Designing a minibinder against a SPOR domain-containing protein

The target is a SPOR domain-containing protein from Gammaproteobacteria.

Target sequence: MNTSELKQKLLEEGCNPNNFCIGSSGVMSDVYCLSENYGKWSIFYTERGLNSKPIYESRNEAEACEFYYNQIMAIEHWHNVGFFESDEPALKLQQELEFAGIKAIRNDMPPLKAGGPNIRRVFVIGKDIFKVKDMYASLPLKNA

Starting binder sequence: MKFRPLTEKETELLEEFLEETKIEEITQESLKDFLKSKGYDPGKDPDDEDIFYKLLEYIQAIIEYLNAFQ

Co-folded model of the target and the binder:
Amino acid sequence: MNTSELKQKLLEEGCNPNNFCIGSSGVMSDVYCLSENYGKWSIFYTERGLNSKPIYESRNEAEACEFYYNQIMAIEHWHNVGFFESDEPALKLQQELEFAGIKAIRNDMPPLKAGGPNIRRVFVIGKDIFKVKDMYASLPLKNA
Amino acid sequence: MKFRPLTEKETELLEEFLEETKIEEITQESLKDFLKSKGYDPGKDPDDEDIFYKLLEYIQAIIEYLNAFQ
């Protein structure tokens, strides 16, 4: 498996793109990265701009991709399906998901603006994102 | 995941950064440069570095939200 096939496979398994990094990390933190330098593939963890020593290295792309695949598949992948400034739409979404047999998780965040509302966030796990995409025209659901 | 509440000042910094920075130009380096332009010294001052990572968590959540709609 090459890196293009790896990315496609991770997405098909319901992994969140924010939990894996193939190549440049951009703004990402607290994520395992797979990168190549001079024909050597390395897997390392990045946190607060610091890269760990590689936890795995190989000159064989397929071996590195297989190791990385297993590393990422061990993560519980949360997908944001709702992002609201009030409780009512978040609770409604949770109820709709639970009625459909889909586990809904809340992970709210503090306000983005001074004096503003808390942000209510609703998540689903792994492959359940595909079921939710079939239920709604566009995700995440937001304030109207 | 844990989000520490932003102070009023930190909220103002976040709003200003997002207002003046295009989403494709948002990086850890552009955030550090922005904070330096406001008189902070992330990389040397531990309190300012903590502000940097605190804001970065919010930015990552905001980018996730924006990118989910491609």

Every structure and every effect on binding described here is predicted by computation, not measured.

1. What happens with Gln60→Val/Tyr65→Phe, both in the binder's third helix? The starting design has no reliable placement on the target, so neither old residue has known partners. The mutant is predicted to bind worse, and the start remains the incumbent. Both swaps remove polar groups, but the mutant is also poorly placed, so contacts cannot explain the loss.

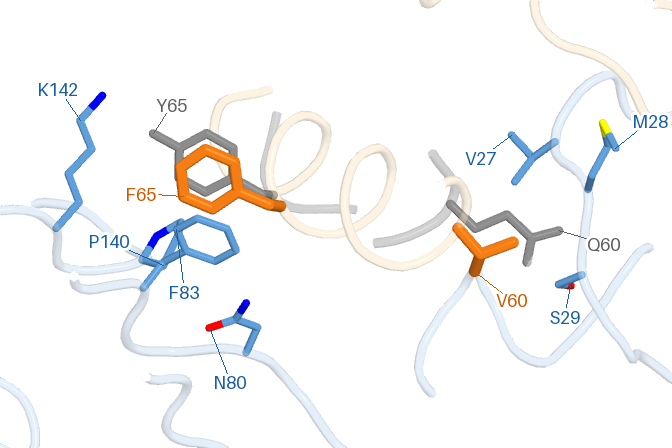
Gln60→Val/Tyr65→Phe with target Val27, Met28, Asn80 and Phe83, old side chains in gray, new ones in orange and target residues in blue. Dashes in these pictures mark polar contacts in a single prediction; only those that persist from model to model count as bonds in the text.

2. How about Glu15→Gln/Tyr53→Arg, which makes the binder's first and third helices more positive? Again the old residues have no dependable contacts. The pair is predicted to be damaging and is dropped. No clear binding arrangement emerges, leaving the cause open.

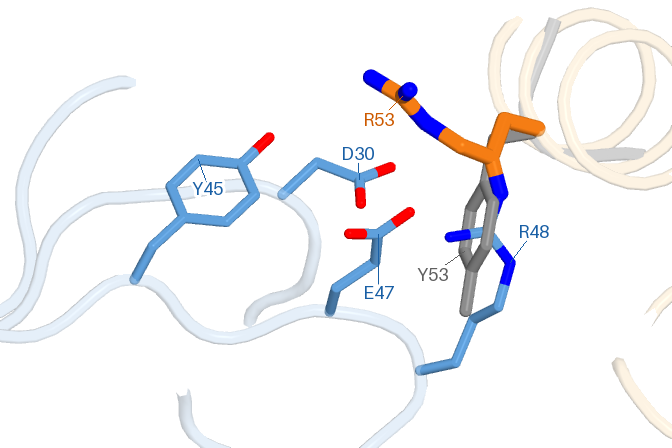
Tyr53→Arg in an overlay of the two designs, with target Asp30, Tyr45, Glu47 and Arg48.

3. What does removing one methylene do, in the third-helix swap Glu64→Asp? The glutamate has no assignable partner. This mutant is predicted to bind better and becomes the incumbent. The binder now takes a defined position, with its Asp64 hydrogen-bonding to target Asn16 and Asn18 and resting against the latter. Since the charge is unchanged, the shorter reach probably suits these two loop amides.

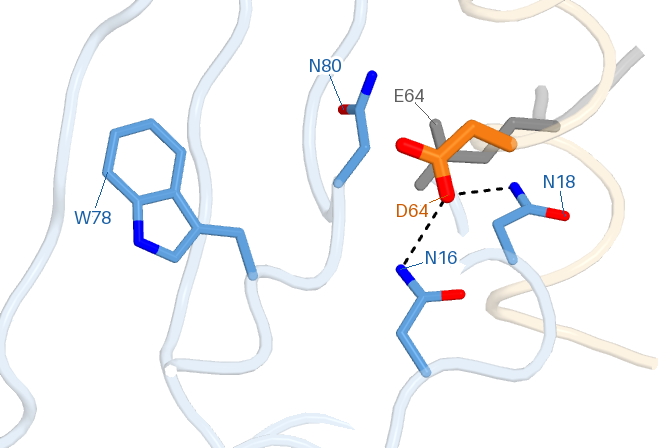
Glu64→Asp with target Asn16, Asn18, Trp78 and Asn80.

4. What follows from Tyr53→Arg/Phe69→Tyr, toward opposite ends of the third helix? Binder Tyr53 lies against target Arg48 and hydrogen-bonds to its backbone, while binder Phe69 meets target Asn80, Val81, Ile129, Leu139 and Pro140. Predicted binding is far worse, and the incumbent stays. The mutant has no settled position. Arginine may be repelled by target Arg48, and a hydroxyl may be costly in the largely nonpolar patch, but the effects cannot be separated.

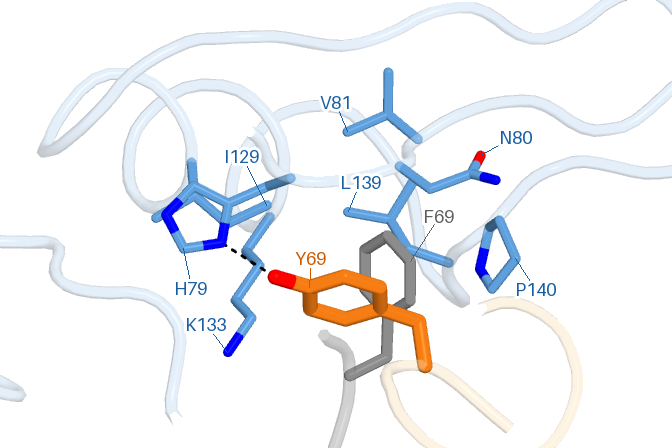
Phe69→Tyr with target Asn80, Val81, Ile129, Leu139 and Pro140.

5. How do two neutral amides fare, in Gln28→Asn/Tyr53→Gln? Gln28, in the binder's second helix, hydrogen-bonds to the backbone of target Met28, and binder Tyr53 engages target Arg48. The swaps are predicted to be severely damaging and are discarded. The model can no longer place the binder reliably. Asparagine may fall short of the backbone, and glutamine lacks a ring to lay against the arginine; either could be responsible.

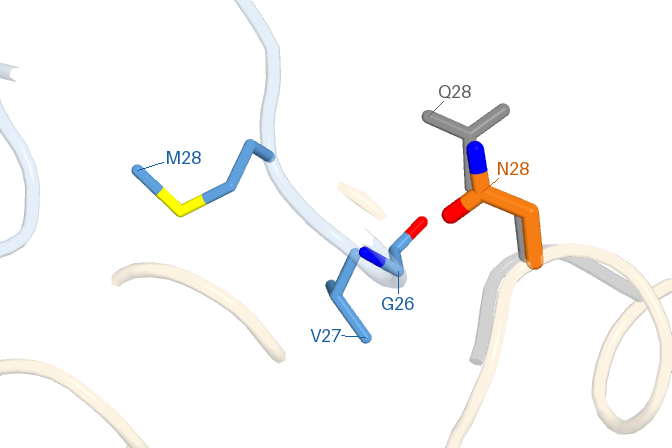
Gln28→Asn in an overlay of the two designs, with target Gly26, Val27 and Met28.

6. Suppose the mutant is Thr11→Gln/Phe69→Tyr: what then? Thr11, in the binder's first helix, touches target Lys113 and Ala114, and binder Phe69 occupies the patch around target Ile129 and Leu139. This combination is predicted to bind worse and is not kept. Its placement is uncertain. Both mutants carrying Tyr69 have lost ground, which casts suspicion on the hydroxyl, although neither tests it alone.

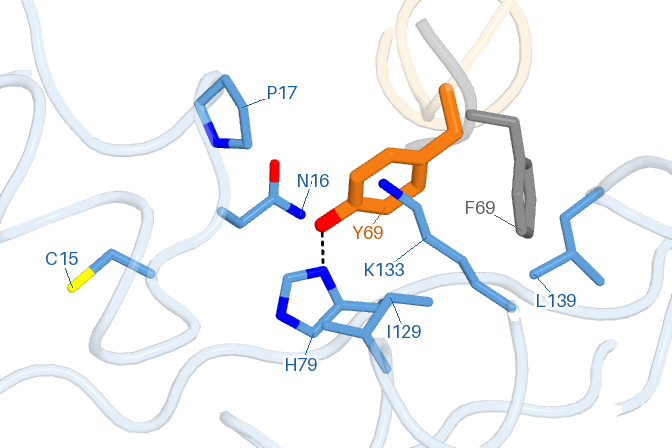
Phe69→Tyr with target His79, Ile129, Lys133 and Leu139.

7. What comes of replacing two third-helix tyrosines, in Tyr53→Trp/Tyr65→Asn? The first contacts target Arg48, and the second sits against target Asn80, Phe83 and Pro140. The change is predicted to be advantageous, and both swaps enter the incumbent. Binder Trp53 gives up the backbone hydrogen bond but spreads across target Ser29, Arg48 and Gly49, while binder Asn65 keeps its predecessor's neighbours. The broader ring plausibly covers these loops better, though the gain belongs to the pair.

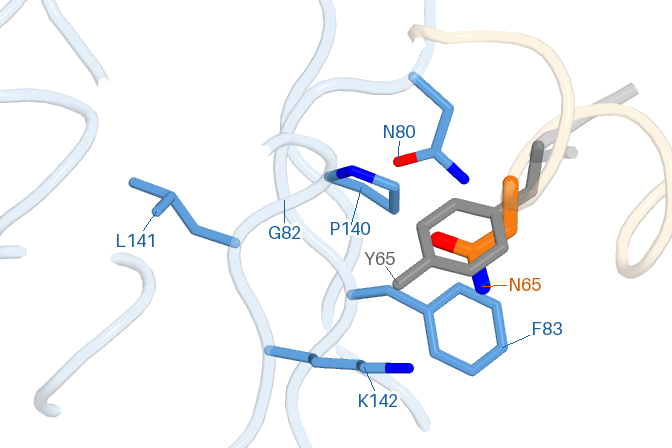
Tyr65→Asn with target Asn80, Gly82, Phe83 and Pro140.

8. And what does the same enlargement do further along that helix, in Tyr58→Trp? The tyrosine rests on target Met109, Pro110 and Leu112. The mutant is predicted to bind worse, so tyrosine stays. Tryptophan trades target Pro110 for Pro111. Elsewhere, binder Phe3 loses target Arg121, binder Thr11 loses target Ala114, and binder Lys54 approaches the similarly charged target Arg48. The bulkier ring seems to nudge the binder out of register.

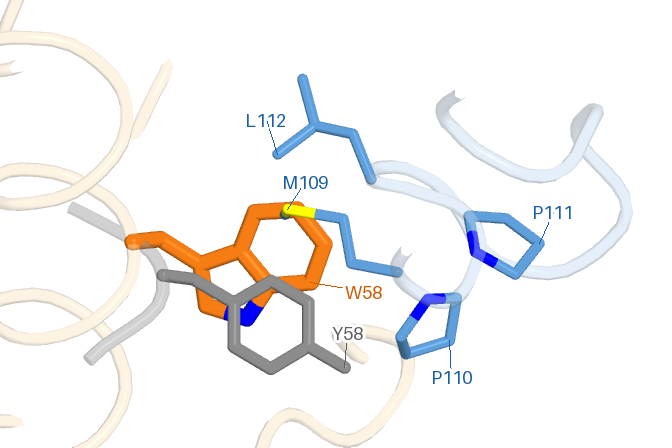
Tyr58→Trp with target Met109, Pro110, Pro111 and Leu112.

9. Where does Leu6→Ile/Trp53→Glu lead? Leu6, in a binder loop, only grazes target Pro111, whereas binder Trp53 covers target Ser29, Arg48 and Gly49. The prediction is for much worse binding, and neither swap is retained. No dependable arrangement remains. Glutamate could in principle pair with the arginine, yet mutants with positive, neutral and negative nonaromatic residues at binder position 53 have all lost, suggesting that the ring matters more than charge.

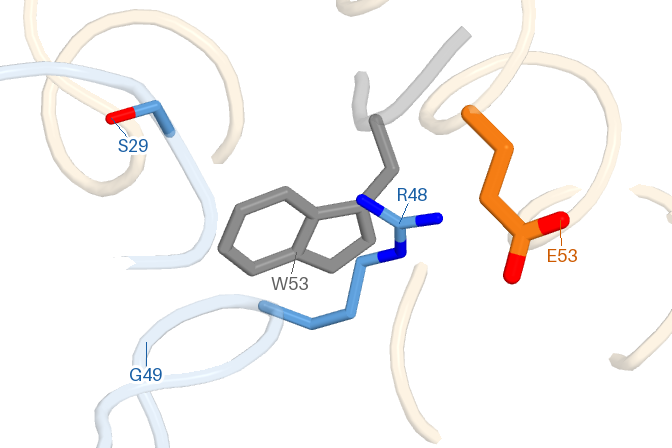
Trp53→Glu with target Ser29, Arg48 and Gly49.

10. What should we expect from Asp50→Glu/Tyr58→Arg in the third helix? Binder Asp50 hardly reaches target Arg48, and binder Tyr58 lies on target Met109, Pro110 and Leu112. The pair is predicted to be tolerated, with binding about level, so the incumbent stands. Binder Glu50 forms a salt bridge with target Arg48, binder Arg58 keeps target Met109 and Leu112, and binder Ile63 picks up target Val27. Arginine's flexible stem may partly replace the ring, with the new contacts perhaps offsetting what is lost.

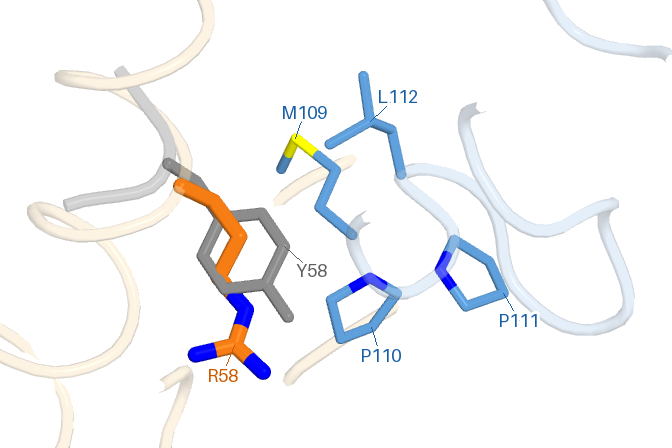
Tyr58→Arg with target Met109, Pro110, Pro111 and Leu112.

11. How does the binder respond to Asp64→Tyr? In the incumbent, this aspartate hydrogen-bonds to target Asn18. The swap is predicted to be highly damaging and is rejected. The binder loses its defined position. With aspartate outperforming both glutamate and tyrosine, the site appears to favor a short hydrogen-bond acceptor.

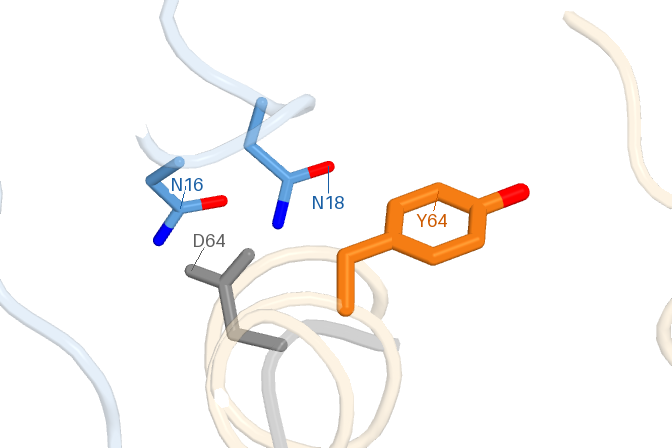
Asp64→Tyr in an overlay of the two designs, with target Asn16 and Asn18.

12. What about Ala61→Arg, midway along the third helix? The alanine's methyl group touches target Met109. This mutant is predicted to bind far worse, and alanine is kept. There are no trustworthy new contacts to inspect, but a long, charged side chain probably cannot fit where the helix lies close to the nonpolar methionine.

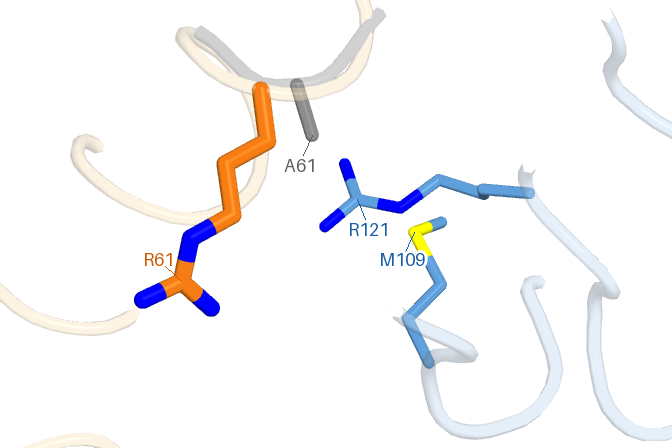
Ala61→Arg with target Met109 and Arg121.

13. What results from trimming two third-helix side chains, in Ile63→Gly/Phe69→Leu? Binder Ile63 just brushes target Asn18, while binder Phe69 currently meets target Ile129, Lys133 and Leu139. Together the swaps are predicted to be very damaging, leaving the incumbent in place. The mutant finds no secure placement. Glycine may destabilize the helix, leucine may fill the patch less well than phenylalanine, or both.

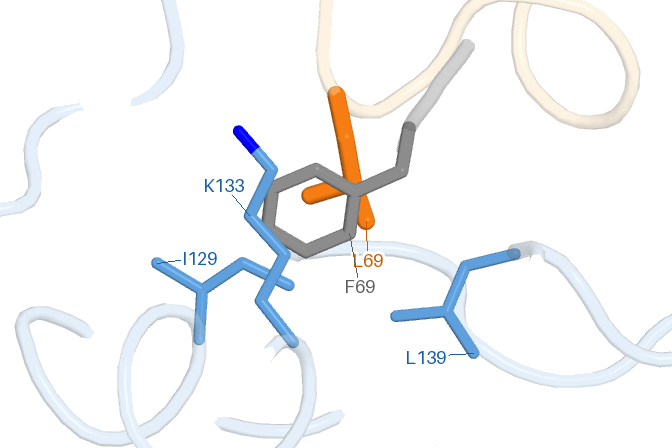
Phe69→Leu with target Ile129, Lys133 and Leu139.

14. Which way does the conservative pair Thr11→Ser/Glu57→Asp go? Binder Thr11 contacts target Lys113 and Ala114, and Glu57, in the binder's third helix, forms a salt bridge with target Arg48. Better binding is predicted, making this mutant the incumbent. Binder Ser11 hydrogen-bonds to the backbone of target Leu112 and Ala114 while still touching Lys113, and binder Asp57 preserves the salt bridge. Losing the methyl may let the hydroxyl approach the loop, although the shorter acid could also contribute.

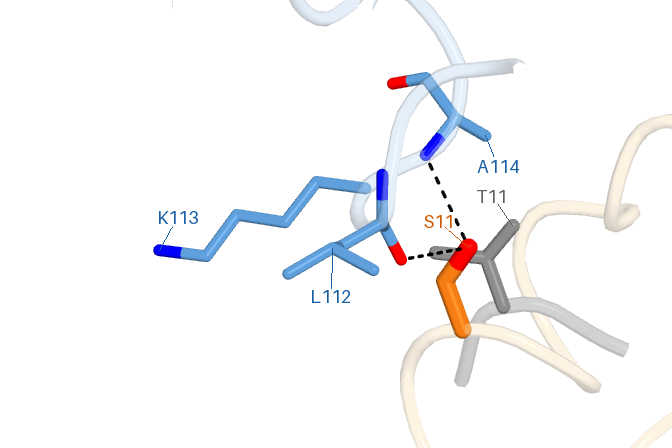
Thr11→Ser with target Leu112, Lys113 and Ala114.

15. What do two added rings bring, in Ile26→Phe/Leu56→Phe? Ile26, in a binder loop, skims target Val27, against which Leu56 of the binder's third helix rests. The swaps are predicted to be advantageous and both are carried forward. Binder Phe56 lies on target Met28 and Ser29, while binder Phe26 has no lasting target contact. Binder Gln28 gains target Gly26, and binder Phe69 loses target Ile129. A closer fit along the target's Gly26 to Ser29 loop may explain the gain, though an indirect effect of binder Phe26 is possible.

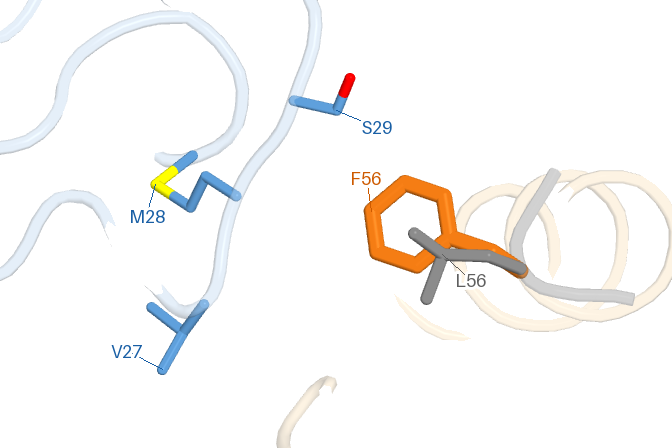
Leu56→Phe with target Val27, Met28 and Ser29.

16. What is the effect of removing a charge with Lys44→Asn? This binder loop lysine has no consistent partner on the target. The swap is predicted to be tolerated, with essentially no change, and is not adopted. Asparagine finds no steady partner either, as expected for a position outside the interface.

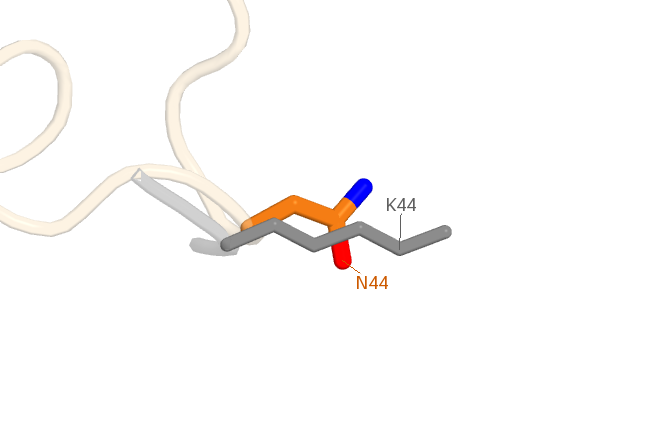
Lys44→Asn, with no target residue near enough to be drawn.

The best design overall is mutant 15, which carries Thr11→Ser/Ile26→Phe/Tyr53→Trp/Leu56→Phe/Glu57→Asp/Glu64→Asp/Tyr65→Asn. It is predicted to bind far better than the start, through a confidently modelled interface.

Final binder sequence: MKFRPLTEKESELLEEFLEETKIEEFTQESLKDFLKSKGYDPGKDPDDEDIFWKLFDYIQAIIDNLNAFQ

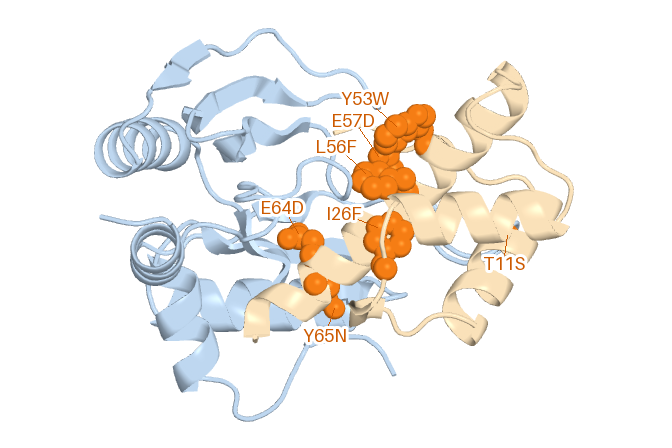
The whole final complex, with the target in pale blue, the binder in pale orange and side chains that differ from the start as orange spheres.

What, then, does this target want? The predictions favor an interface carried mainly by the binder's third helix. At one end, aromatic Trp53 and Phe56 cover the target loops around Ser29 and Arg48, and acidic binder Asp57 pairs with that arginine despite lying near target Asp30. In the middle, binder Tyr58 and a small Ala61 fit against target Met109. Further along come short polar side chains: binder Asp64, the only gain traced to a single swap, hydrogen-bonds to target Asn16 and Asn18, and in the final model binder Asn65 and Asn67 bond to target Asn80 and Asn18, respectively. Nonpolar binder Phe69 then meets target Val81, Val132, Leu139 and Pro140. From outside this helix, binder Ser11 and Gln28 hydrogen-bond to target loop backbones, and binder Phe3 rests on target Met109, Pro110 and Arg121.

The predictions most directly disfavor arginine at binder position 61, longer side chains at 64 and tryptophan at 58. On the less certain evidence of paired swaps, they also favor keeping a ring at 53, phenylalanine at 69 and glutamine at 28, and avoiding glycine at 63.